# Designing a minibinder for a cyanobacterial tetratricopeptide repeat protein

The target is a tetratricopeptide repeat protein from Cyanophyceae.

Target sequence: MQYLLIHTRRIDVYSHRGNSYNNLGEYQKAIADYNEAIRLDSQHANAYYGRGNSYGKIGDKQTAIQNFQQVADLYQQQGNTGYWYQKALDRIRELQ

Starting binder: ELTEKEEKLERLEIMRDAVLDYLDDEDAKSEANKIFDKLKKAIKDNDEEKIAEVLEELDEFYIKNGFDDDDDDFEGNGISYFDFHQSPQ

Backbone model:
């Protein structure tokens, strides 16, 4: 079993568990898992998107906007202004 | 008026229904129900460590059953397929 494969899987586990906690309404636990995914990969757009959702649910609009802006910035750096880039902008617009 | 625990249990059943609706294989549906039953018990017991363990098992189940295959080749990251709560209000 390769170290890089195990490391990549840990990032996905934290991001996916964060999504599950968010779906259960456990927003603070979701944020903690997203933080860990981002610590392991600071370019992990899915974790920023999820963290933005959780912060929005607990009423922290400014932190939510910052997270969605990070998603948009990551996709823009890749030259990708497709579905997820636009969805992040939509989330920012809804919060403003 | 629901307690926090009752709200989690309601959300769990919504998650279960969505997973069962996605699956075609009866053995996979049976496995999903067992995992959600464990999650339900852990929530009722307020056992946070068990909840975390079962959520990891659920993630392994999602990977095995192809719940991560919604990624596009050029748009990258998978977004939660069970986000039943859209944006914040």

Every structure and binding effect described here comes from computation, not experiment.

## The binder's first helix and long loop

Problem: Could L12K, in the binder's first helix, weaken the interaction with the target?

Solution: Yes, it is predicted to weaken it. Binder L12 only grazes target L24, yet with lysine there the complex cannot be modelled reliably. A charge may be unwelcome beside this hydrophobic spot. The starting design is kept.

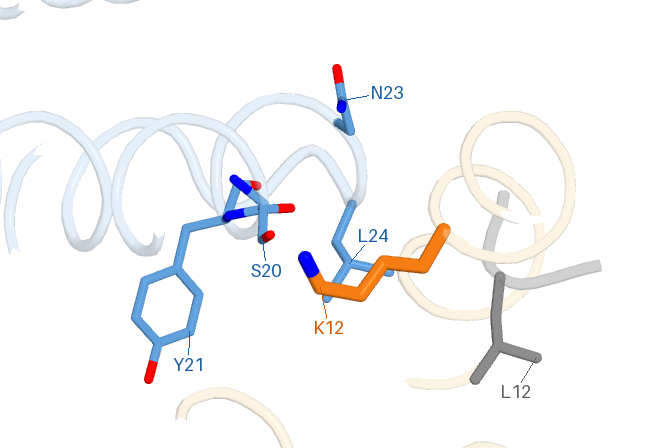
L12K is overlaid near target S20, Y21, N23 and L24, with the old side chain gray, the new one orange and target residues blue. The close-ups each come from a single predicted structure, whose polar contacts are dashed; the text goes by what most predictions agree on, which may be fewer bonds.

Problem: Is D72E, in the binder's loop, tolerated without loss of affinity?

Solution: Yes, and predicted affinity even improves greatly. Binder D72 has no lasting contact, whereas E72 rests against target Y83. The binder also shifts, and its I79 leaves target Y49. Glutamate has the same charge and one more methylene, so the added reach probably helps. This mutant becomes the best design so far.

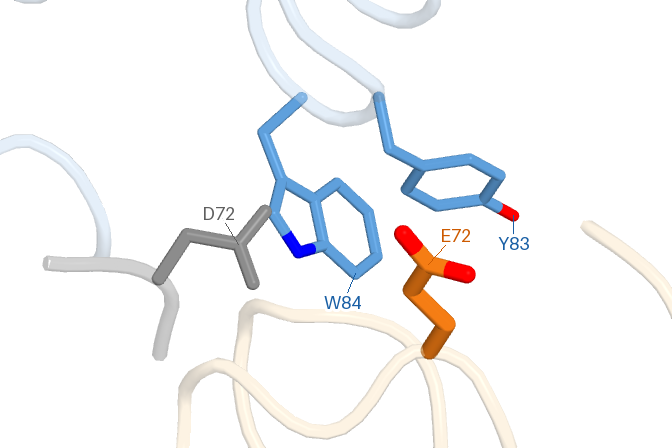
D72E is overlaid near target Y83 and W84.

Problem: Does the loop mutation D69Q make the binder bind the target better?

Solution: No, it is predicted to bind far worse. Binder D69 hydrogen-bonds to target H16 and lies against it, although it is also near the like charge of target D12. Q69 makes no consistent contact, and the binder moves. In this arrangement, losing the hold on H16 seems to outweigh any relief of repulsion. D69 stays.

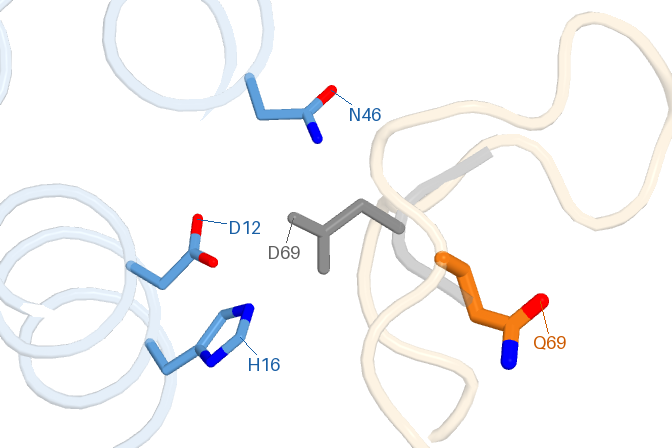
D69Q is shown with target D12, H16 and N46.

Problem: Is the interaction likely to be reinforced by P88V, near the binder's C-terminus?

Solution: No, it is likely to be badly undermined. Binder P88 has no regular partner on the target, but the valine mutant finds no dependable binding position. The contacts do not explain this, though proline may usefully restrain the tail. P88 is retained.

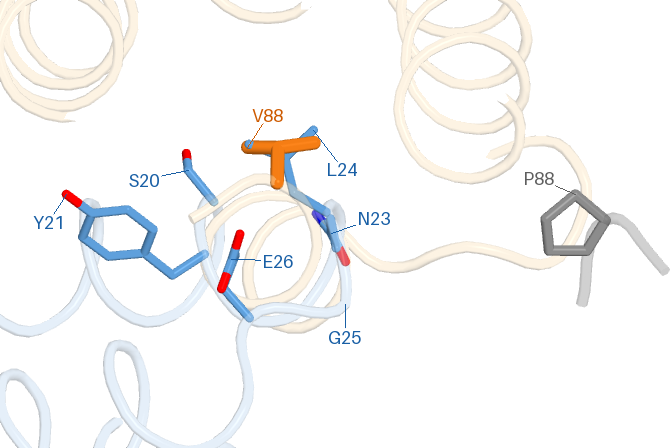
P88V is overlaid near target S20, Y21, N23, L24, G25 and E26.

Problem: Could H85D, in the binder's tail, weaken the interaction?

Solution: Unlikely; predicted binding stays similar. Binder H85 has no persistent contact, and D85 just brushes target K57 as the binder repositions. The charges are complementary, but the encounter may be too glancing to matter. The mutation is not carried forward.

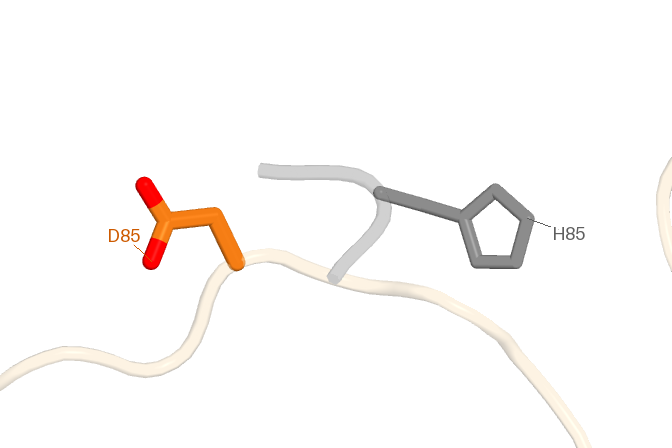
H85D is overlaid, with no target residue near enough to draw.

Problem: Is the binder's loop mutation E72T tolerated without loss of affinity?

Solution: No, much of the predicted affinity is lost. Binder E72 lies against target Y83, while T72 leaves the complex without a reliable model. Threonine is short and uncharged, and aspartate is short too, so length is a plausible reason why glutamate outperforms both. E72 stays.

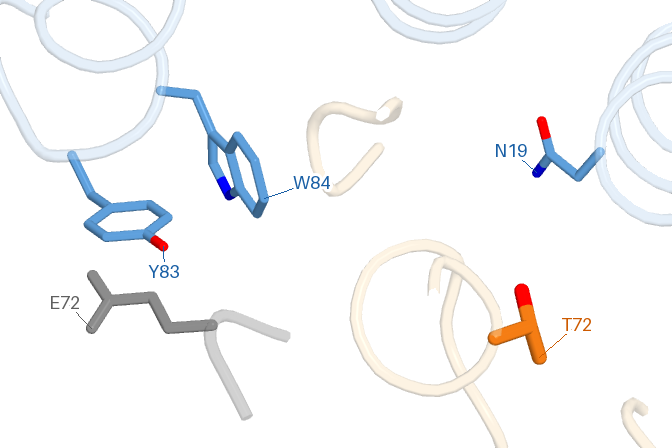
E72T is overlaid near target N19, Y83 and W84.

## The binder's second and third helices and its tail

Problem: Does L55Y, in the binder's third helix, improve binding?

Solution: No, modelled binding is far worse. Binder L55 nestles among target R17, S20, Y21 and L24. With tyrosine, no convincing placement emerges, which suggests that a large, rigid ring does not fit this space. L55 is kept.

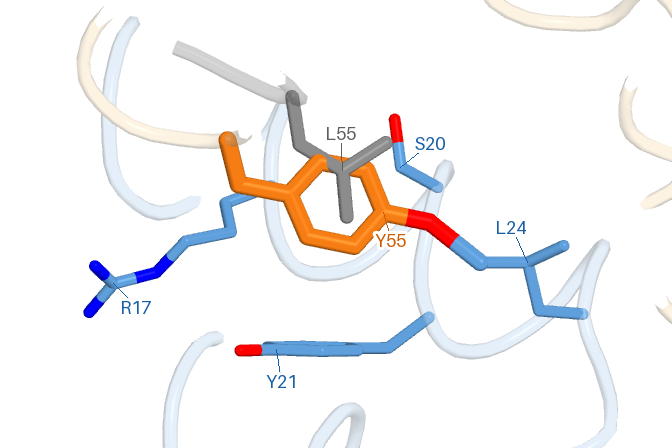
L55Y is shown with target R17, S20, Y21 and L24.

Problem: Is the interaction likely to be reinforced by D59A, one turn along the same helix?

Solution: Yes, it is likely to be strongly reinforced. Binder D59 forms a salt bridge with target R9 and both hydrogen-bonds to and touches target H16. A59 gives up the polar bonds and packs against target V13 and H16. Binder Y62 now meets target H16, and binder I63 meets target D12 and V13, while binder R11 loses its contact with target G25 and its hydrogen bond to target Y27.

A small nonpolar side chain probably lets the helix settle closer and avoids the cost of stripping water from a carboxylate. This mutant, carrying D72E and D59A, becomes the best design so far.

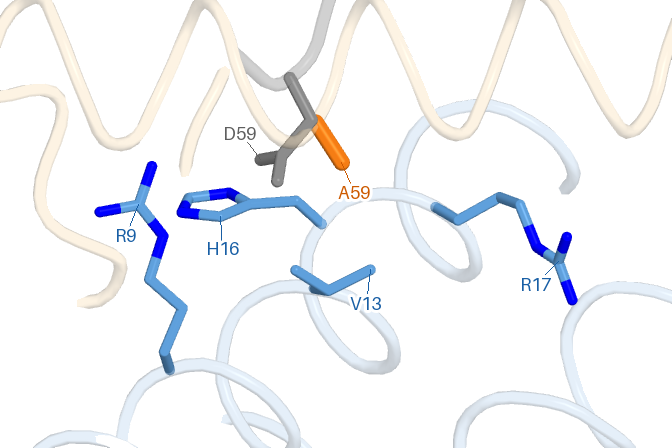
D59A is shown with target R9, V13, H16 and R17.

Problem: Could S87L, in the binder's tail, weaken the interaction?

Solution: Unlikely; computed binding is about the same. Neither serine nor leucine stays in touch with the target, so the added hydrophobic surface apparently has nothing to cover. S87 remains.

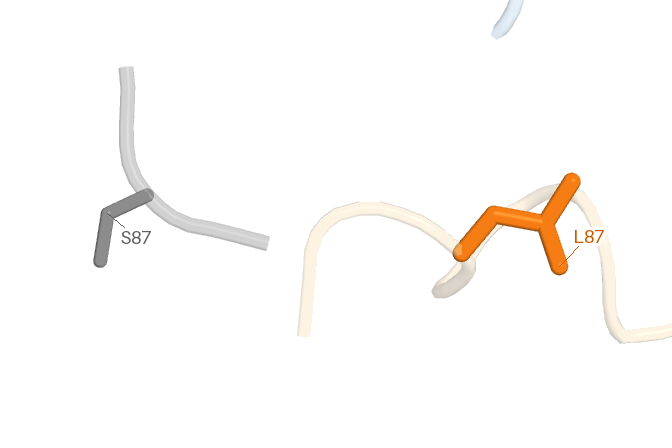
S87L is overlaid, with no target residue within drawing range.

Problem: Is L39F, in the binder's second helix, tolerated without loss of affinity?

Solution: No, predicted affinity falls. Binder L39 only skims target L24, and F39 packs against it. However, binder M15 and L55 both lose that same leucine, and binder A59 loses target H16. The ring seems to win its contact by displacing well-placed neighbours. L39 is retained.

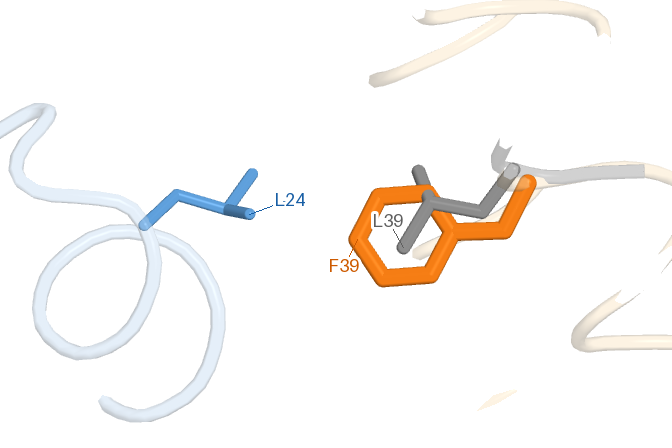
L39F is shown with target L24.

## The binder's loop beside target K57 and W84

Problem: With A59 now in the binder, does H85D improve binding?

Solution: No, predicted binding stays about the same. Binder H85 still has no regular partner, while D85 now forms a salt bridge with target K57. Binder F67 also gains a backbone hydrogen bond to target H16, and binder F84 touches target N23. These additions bring no clear benefit, perhaps because securing a flexible tail has its own cost. H85 stays.

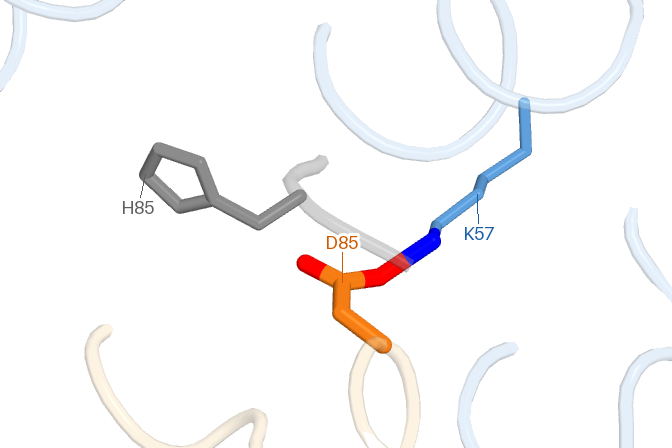
H85D is overlaid near target K57.

Problem: Is the interaction likely to be reinforced by the binder's loop mutation D70N?

Solution: No, it is likely left as is. Binder D70 lies against target W84 and makes a backbone hydrogen bond with it. N70 keeps that bond and trades the packing for a hydrogen bond to target Y75. The exchange appears even, and the negative charge seems dispensable. The mutation is not adopted.

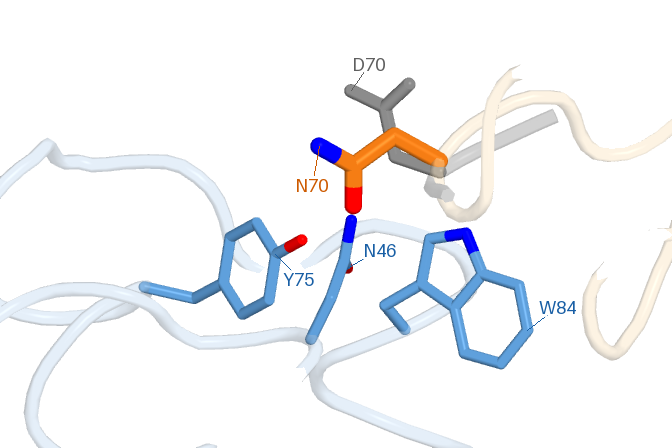
D70N is shown with target N46, Y75 and W84.

## The binder's helical face and neighbouring loop

Problem: Could L55M, in the binder's third helix, weaken the interaction?

Solution: Yes, it likely weakens it. Binder M55 touches the same target residues as leucine, R17, S20, Y21 and L24, and binder K8 and L12 also reach target L24. The contacts alone do not account for the loss. Since tyrosine also fares worse, leucine's compact, branched shape may simply fit best. L55 stays.

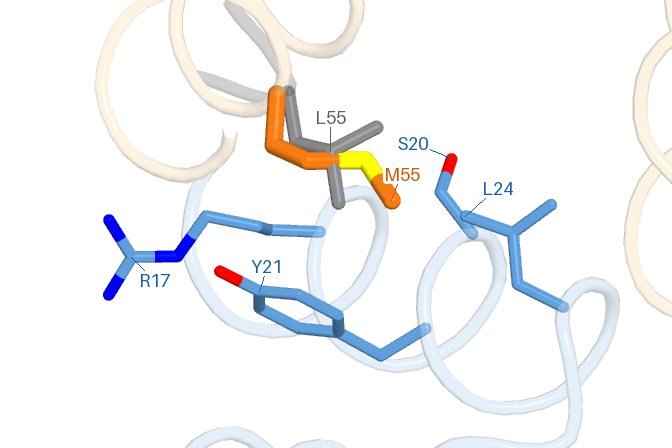
L55M is shown with target R17, S20, Y21 and L24.

Problem: Is D69Q tolerated without loss of affinity in the binder carrying A59?

Solution: Yes, with predicted affinity essentially unchanged. Binder D69 now hydrogen-bonds to target S15 and rests on target N46. Q69 preserves both contacts, touches target H16 and adds a backbone hydrogen bond with N46, to which binder D70 also hydrogen-bonds. Earlier, this mutation removes the position's hold on the target, whereas here glutamine can take over aspartate's role. That may explain the different results. D69 is kept.

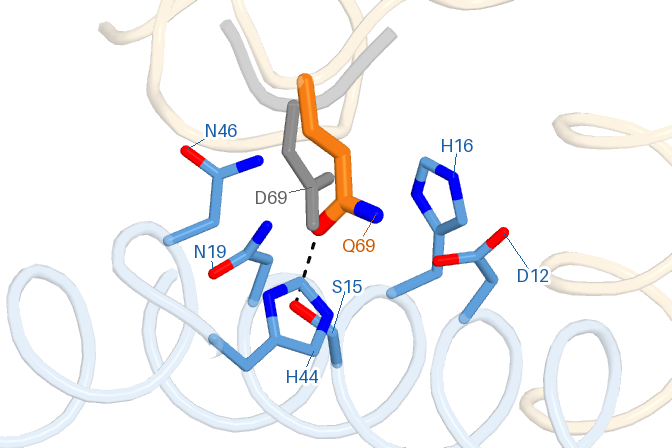
D69Q is shown with target D12, S15, H16, N19, H44 and N46.

Problem: Does E4P, at the start of the binder's first helix, improve binding?

Solution: No, modelled binding hardly changes. Binder E4 sits near the like charge of target E26. P4 has no sustained contact, and binder K8 gains one with target L24. The repulsion is probably mild at this edge of the interface. E4 remains.

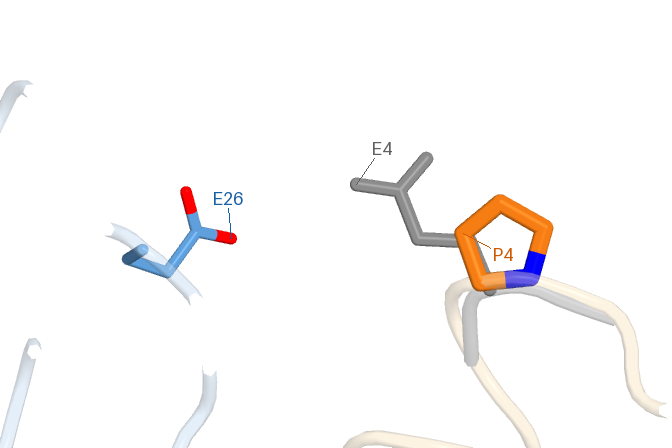
E4P is shown with target E26.

Problem: Is the interaction likely to be reinforced by F82Y, in the binder's loop?

Solution: No, it is expected to stay much as it is. Binder F82 leans on target N23. Y82 loses that contact and its hydroxyl finds no steady partner, while binder D83 comes to touch target K57. The loop may be exchanging one minor contact for another. F82 is retained.

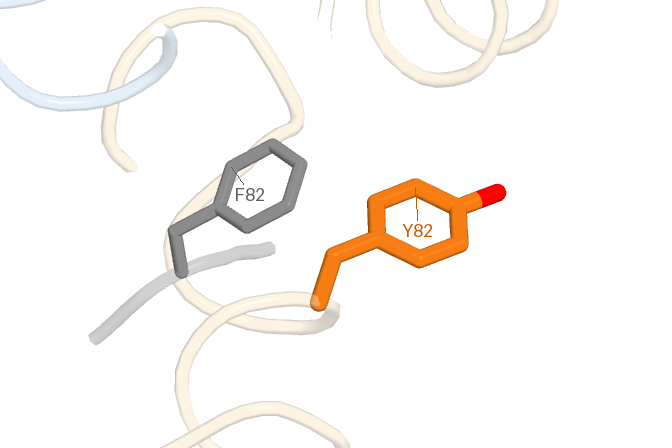
F82Y is overlaid, with no target residue close enough to draw.

## What this target wants from a binder

The best design overall carries D59A and D72E. It is predicted to bind far better than the starting design, with a confidently modelled interface.

Final binder: ELTEKEEKLERLEIMRDAVLDYLDDEDAKSEANKIFDKLKKAIKDNDEEKIAEVLEELAEFYIKNGFDDDDEDFEGNGISYFDFHQSPQ

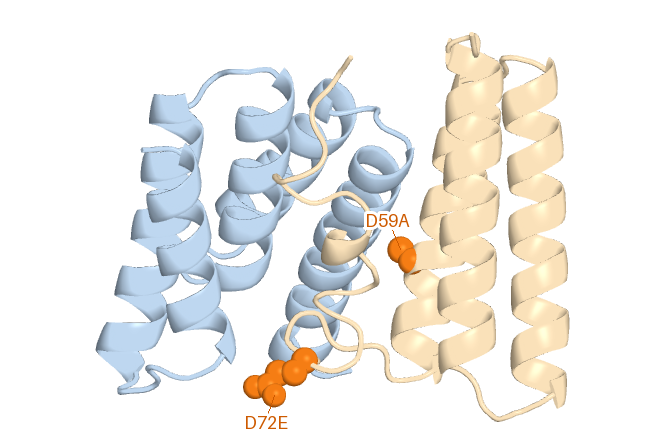
The whole final complex shows the target in pale blue and the binder in pale orange, with the side chains changed by D59A and D72E as orange spheres.

The predictions favor close nonpolar packing along the target helix running from R9 to L24. Binder position 55 does best with leucine among target R17, S20, Y21 and L24. Position 59 prefers a small alanine to aspartate, with binder Y62 and I63 joining it around target V13 and H16. Binder R11, M15 and I43 help cover target L24. Salt bridges flank this core, pairing binder K8, E48 and E60 with target E26, K29 and R9, respectively, though these are not tested individually.

In the binder's loop, the predictions favor glutamate at 72, long enough to reach target Y83, and proline at 88 for reasons the contacts leave open. Binder E75 adds bonds to target Y83 and K87. In the final arrangement, binder positions 69 and 70 accept either an acid or an amide while holding target S15, N46 and W84.

The models argue against lysine at binder position 12, aromatic bulk at 39 or 55, methionine at 55 and shorter side chains at 72. The mutations tried at binder positions 4, 82, 85 and 87 offer no clear predicted gain, even when they add a salt bridge or remove a repulsion. Here, a snug fit appears to matter more than additional contacts at the edges.